Client: The target is the core-binding domain of the tyrosine recombinase XerC from Pseudomonas putida: MKRQLEAYCAHLRNERQVSEHTLLGYRRDLEKVIAYCKEHGIAEWQALQIQQLRQLIARLHHHGQSPRSLARLLSAVRGLYRYLN

The starting nanobody, numbered sequentially, is: QVQLQESGGGLVQAGGSLRLSCTTSGFTSSFYLISWFRQAPGEEREFVGAIFEDGDFTDYADSVKGRFTISRDNAKNTFYLQMNSLKTEDTAVYYCAKLDISRYGGEFGVNYYWGQGTQVTVSS

Backbone model:
Amino acid sequence: MKRQLEAYCAHLRNERQVSEHTLLGYRRDLEKVIAYCKEHGIAEWQALQIQQLRQLIARLHHHGQSPRSLARLLSAVRGLYRYLN
Amino acid sequence: QVQLQESGGGLVQAGGSLRLSCTTSGFTSSFYLISWFRQAPGEEREFVGAIFEDGDFTDYADSVKGRFTISRDNAKNTFYLQMNSLKTEDTAVYYCAKLDISRYGGEFGVNYYWGQGTQVTVSS
């Protein structure tokens, strides 16, 4: 999972010219998803199911993540899956 | 516009039970989470429990596990907090909140709505 995250971050920097601040935010968001996946025995991005993502969102919300931060995380996840496709 | 209305608060003796209701109306998104929070005077709001719109997920704060149960009634767009074995430390204003997640093109909209709150008072 981390190797594909690194490839995606390089893609964003080189082809989309995303600011370092924005890129750091996306990287931080996707690392939270990887950490959640490791806790739940999910080894591949393609094995992550929508119900598991919903449970992560609920956990992050209850631990104080803002609506804007949750929206950014969801957008980062979608962008990664589109990149891997 | 999304609206939330709590009801069912009141005065109850310790060891008793009470059921709160939260009715939601307005736009229904891709999915949403209903949460209950509470706030005692001089304290910060505290998470109590949550349920997704389809009922597939529930979560509770450790302080209420085994005593409180969240449920829903799809036909009435109503969510319930059943509170059993109440303690004086459960005295608070209880809030219903909705985390609404919608999708527009390639982006997500996330909005958070609060109800007005309902007072629960547990006497010894």

Consultant: Every structure and outcome here comes from computational prediction, not from an assay.

Client: The binder's L33 in CDR1 touches target A58, and its F52 in CDR2 touches target R54 and A58. Is L33Q/F52E predicted to bind more tightly than the start?

Consultant: No, less tightly, so the start remains the reference. No reliable pose emerges. Losing hydrophobic cover around A58 may be the cause, but neither mutation can be blamed alone.

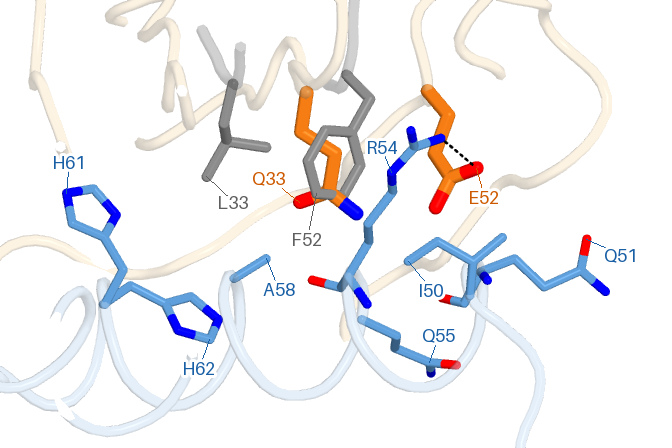
L33Q/F52E near target R54 and A58, with old side chains gray, new ones orange and target residues blue. Throughout, dashed lines are the polar contacts of just the one model drawn; the text follows the consensus of the predictions, so the two can differ.

Client: In CDR3, L99 rests against target H61 and L70. Would L99D help or hurt?

Consultant: Hurt, badly, in the prediction. The pose is uncertain, but burying a charge beside a leucine is probably costly.

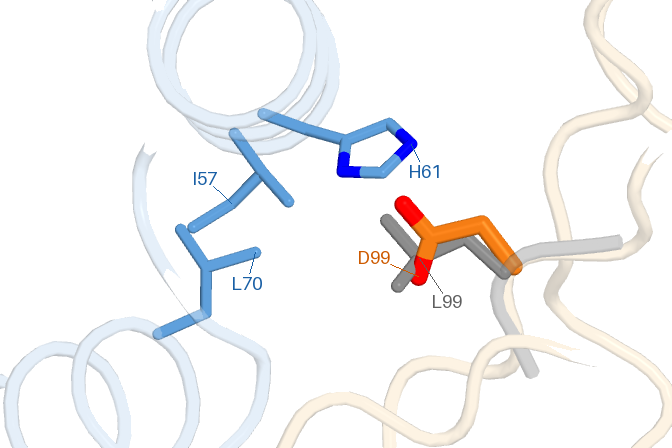
L99D laid onto the earlier pose, near target H61 and L70.

Client: CDR2's D54 forms a salt bridge with target R54, while CDR3's G109 has no steady contact. Does D54N/G109L make the binder less effective?

Consultant: No, it is predicted to be more effective, and becomes the reference. N54 only grazes R54, L109 finds no steady partner, and binder D56 gains a hydrogen bond to target Q51. These contacts don't clearly explain the gain or show which mutation earns it.

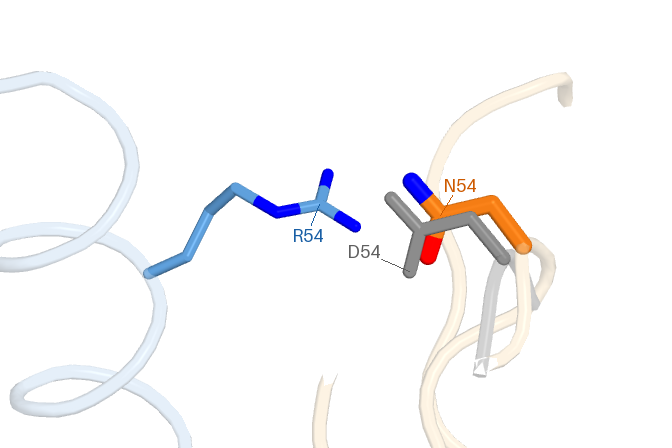
D54N beside target R54.

Client: Binder N54 grazes that arginine, and CDR3's Y112 lies against target H61 and hydrogen-bonds to it. With N54P/Y112R, does the binder become less sticky?

Consultant: No, about equally sticky as modelled, so the reference stands. P54 touches R54 and bonds to it through the backbone. R112 keeps both H61 interactions, reaches target P67 and hydrogen-bonds to target Q65's backbone. Those gains may be offset by binder E53 losing its salt bridge to R54, and D56 its bond to Q51.

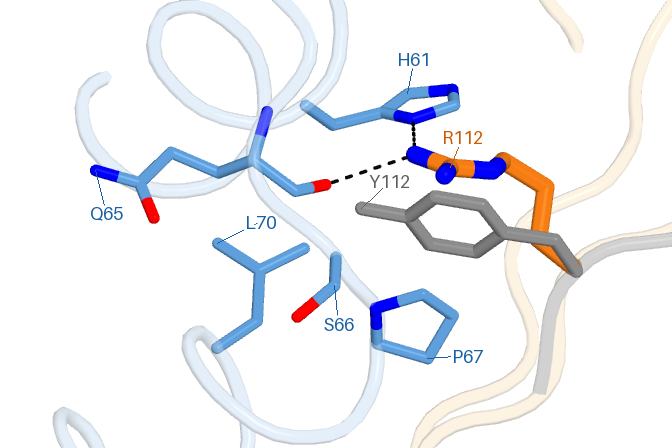
Y112R near target H61, Q65 and P67.

Client: Binder F52 covers target R54 and A58. Would you call F52W stronger or weaker?

Consultant: Stronger, by prediction, and it is carried forward. W52 touches target R54 and I57, although D56's bond to Q51 disappears. The larger ring plausibly covers more of this helix.

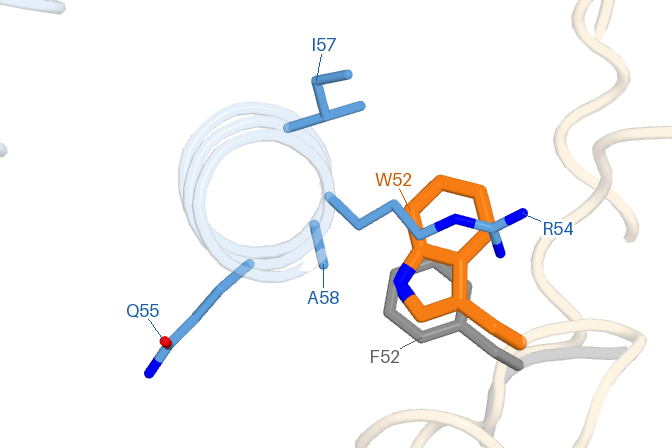
F52W beside target R54, I57 and A58.

Client: CDR3's R103 sits against target R78. Does the R103Y candidate bind more tightly than the reference?

Consultant: Yes, more tightly in the model, making it the new reference. Y103 still lies against R78 and now hydrogen-bonds to it, probably replacing repulsion between positive charges with a favorable contact.

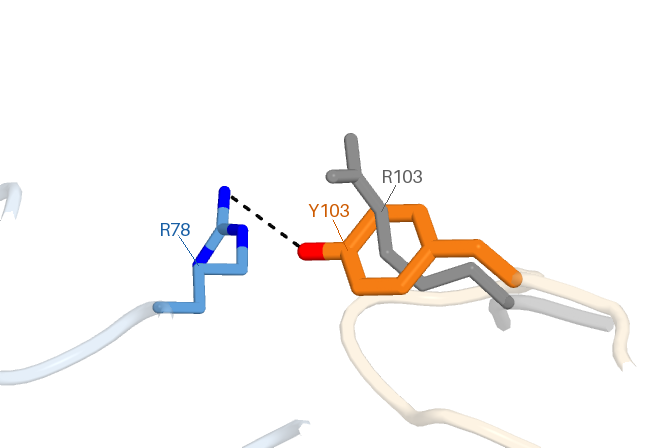
R103Y beside target R78.

Client: Back to binder L33, on target A58. Would L33I help or hurt?

Consultant: Hurt, with a large predicted loss. I33 still touches A58, so the contacts don't explain it. Perhaps branching next to the backbone fits poorly here.

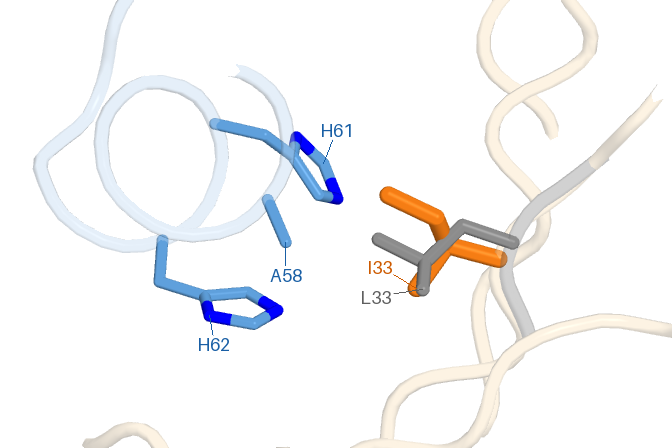
L33I near target A58, H61 and H62.

Client: CDR3's F108 spans target A71, L74, S75 and R78. Does F108S make the binder less effective?

Consultant: Yes, far less effective, as computed. Serine retains only A71, and binder Y103 loses its hydrogen bond to R78. The ring seems both to cover this helix and to support that neighboring bond.

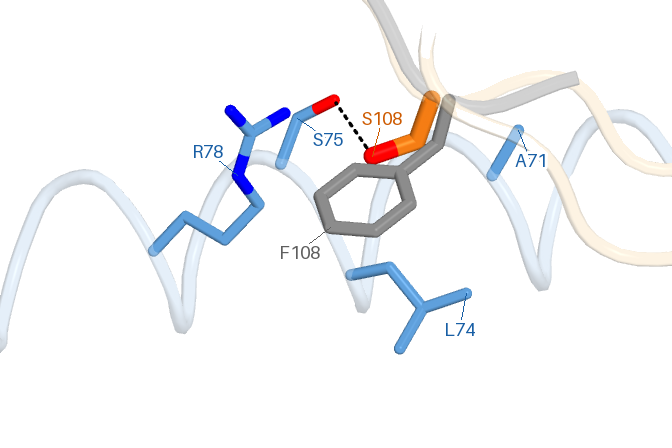
F108S near target A71, L74, S75 and R78.

Client: With F108L on that same patch, does the binder become less sticky?

Consultant: Yes, it is expected to be less sticky. L108 touches only target L74, though binder Y112 picks up target P67 and a hydrogen bond to Q65's backbone. The loss is smaller than with serine, suggesting that hydrophobic bulk partly substitutes for a broad ring.

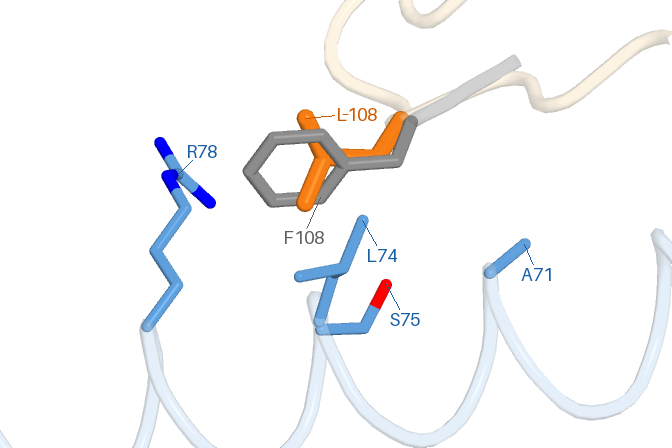
F108L near target A71, L74, S75 and R78.

Client: Binder W52 touches target R54 and I57. Would W52Y be stronger or weaker?

Consultant: Weaker in the prediction, so tryptophan stays. Y52 touches R54 and hydrogen-bonds to its backbone, but loses I57. In this setting, the bond apparently doesn't repay the lost packing.

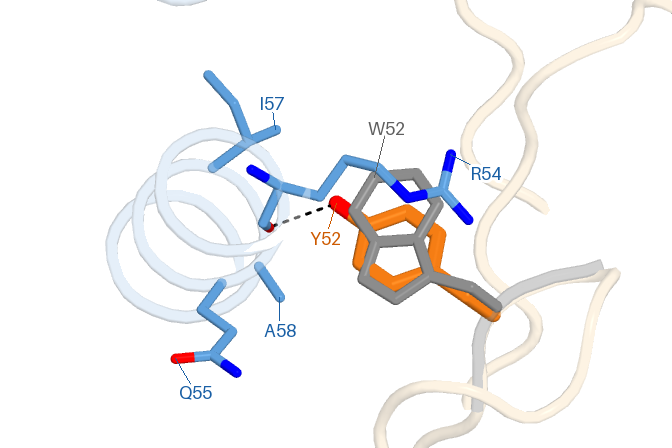
W52Y beside target R54, I57 and A58.

Client: Binder Y112 leans on target H61 and hydrogen-bonds to it. Does the Y112E candidate bind more tightly?

Consultant: Yes, it is predicted to, and it becomes the reference. E112 keeps the hydrogen bond, while the binder's framework F37 now touches H61. Removing the bulky ring may let the surfaces settle together better.

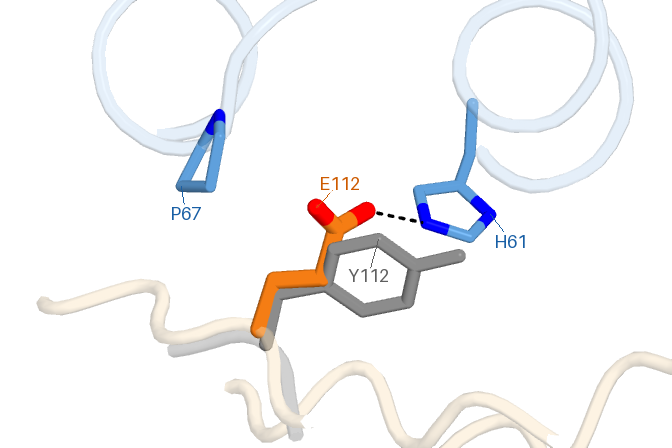
Y112E near target H61 and P67.

Client: In CDR2, E53 forms a salt bridge with target R54, which N54 only brushes. Would E53Y/N54S help or hurt?

Consultant: Hurt, according to the model. Y53 has no steady contact, and S54 remains marginal. The lost salt bridge is the likeliest cause, though this candidate doesn't separate the mutations.

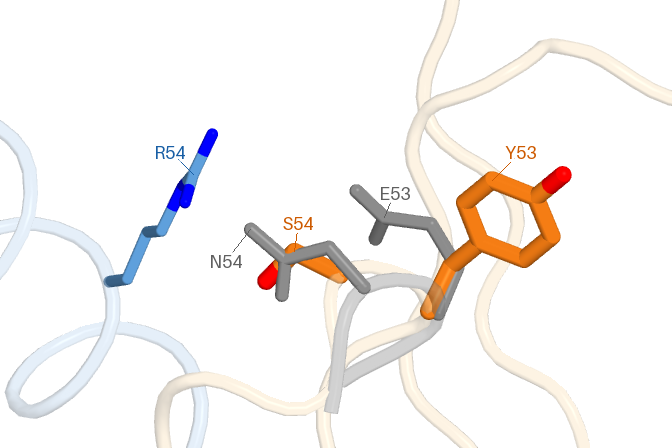
E53Y/N54S beside target R54.

Client: Does L33E, replacing the binder's leucine on target A58, make binding less effective?

Consultant: Yes, the predicted drop is large. E33 hardly reaches target A58 and H62, and binder W52 loses target I57. A carboxylate probably suits this snug site poorly and disturbs the packing nearby.

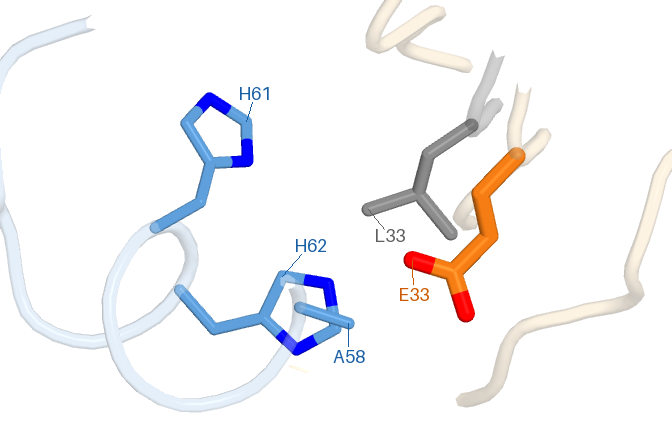
L33E near target A58, H61 and H62.

Client: In CDR3, I101 touches target L74, and V110 touches target P67, L70 and A71. With I101V/V110Y, is the binder less sticky?

Consultant: Yes, far less sticky as modelled. Y110 adds target I57 and L74, but V101 has no steady contact, binder L99 loses target L70, and binder F108 loses target S75. Tyrosine may crowd its neighbors away, although shortening I101 could also contribute.

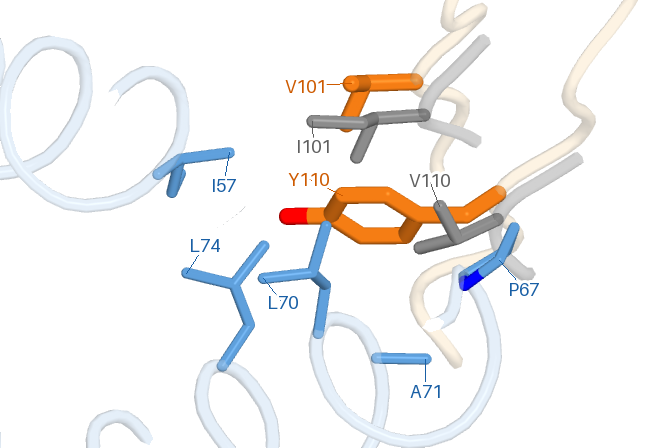
I101V/V110Y near target I57, P67, L70, A71 and L74.

Client: With E112 in the reference, binder W52 touches target R54, I57 and A58. Would W52Y now be stronger or weaker?

Consultant: Neither; predicted binding is comparable, and W52 stays. Y52 touches R54 and A58 and hydrogen-bonds to R54's backbone, while binder F31 loses R54. Holding A58 may soften the loss of I57 this time. A mutation's effect can depend on the rest of the design.

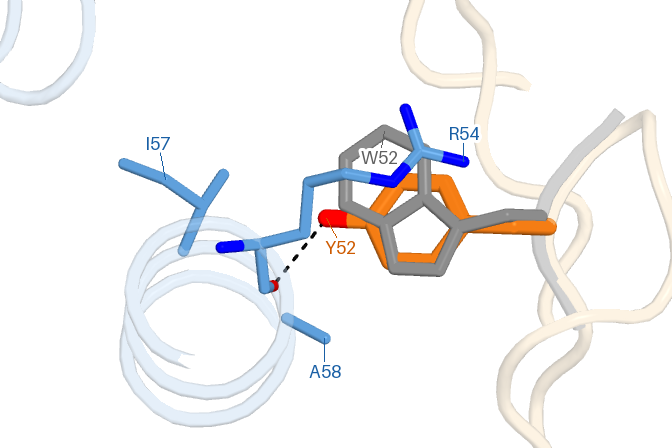
W52Y near target R54, I57 and A58.

Client: Binder E112 hydrogen-bonds to target H61. Does the E112L candidate bind more tightly?

Consultant: No, about as tightly, by prediction, so E112 stays. L112 touches target H61 and P67, while binder F37 loses H61 and binder F108 loses target A71. Nonpolar contact apparently compensates, suggesting that the negative charge isn't essential.

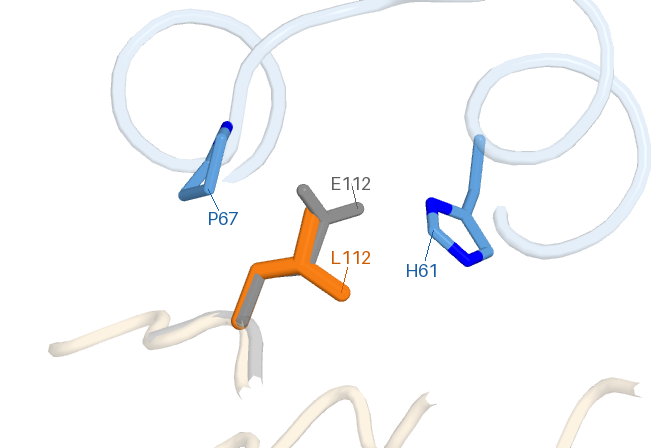
E112L near target H61 and P67.

Client: CDR3's N111 skims target P67, beside E112 on target H61. Would N111Y/E112L help or hurt?

Consultant: Neither, really, in the prediction, and the reference is unchanged. Y111 still only skims P67, and L112 rests on H61. Position 111 seems too peripheral for a ring to add much.

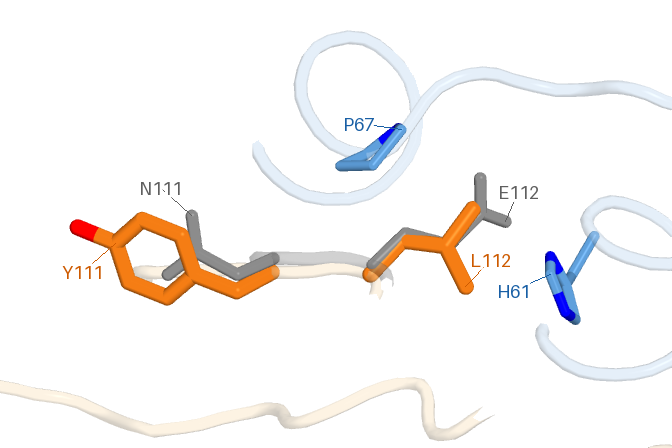
N111Y/E112L near target H61 and P67.

Client: Which design comes out best overall?

Consultant: The one carrying F52W/D54N/R103Y/G109L/Y112E. It has a confidently modelled interface and is predicted to bind far better than the start: QVQLQESGGGLVQAGGSLRLSCTTSGFTSSFYLISWFRQAPGEEREFVGAIWENGDFTDYADSVKGRFTISRDNAKNTFYLQMNSLKTEDTAVYYCAKLDISYYGGEFLVNEYWGQGTQVTVSS

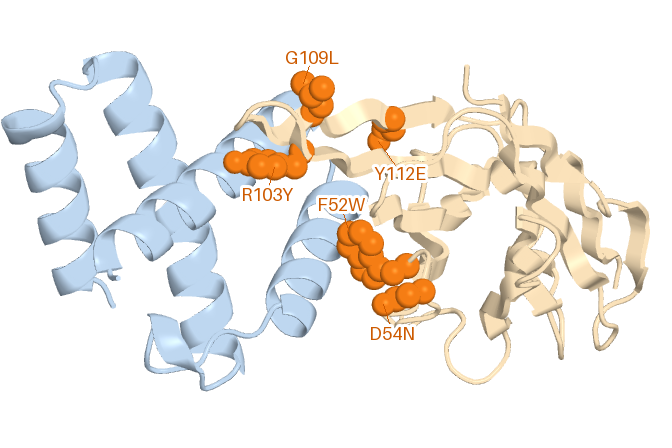
The final complex, with the target pale blue, the binder pale orange and side chains that differ from the start as orange spheres.

Client: What does this target want from a binder?

Consultant: The predictions favor well-fitted hydrophobic side chains along its helices. Around target R54, I57 and A58, that means leucine at binder position 33 and a large aromatic at 52, where tryptophan is more dependable than tyrosine. Binder F31 adds contact with R54, and framework F37 and F47 cover target H62. In CDR3, L99, I101 and V110 supply aliphatic packing, and F108 a broad ring, across target H61 and the stretch from P67 to R78.

They also favor compatible partners for the target's arginines: a neutral tyrosine at binder position 103 for R78, and probably an acid at 53 for R54. Beside target H61, either glutamate or leucine serves at binder position 112.

They disfavor acids at binder positions 33 and 99, even the seemingly mild isoleucine at 33, a smaller side chain at 108, a positive charge facing target R78, and possibly extra bulk at binder position 110.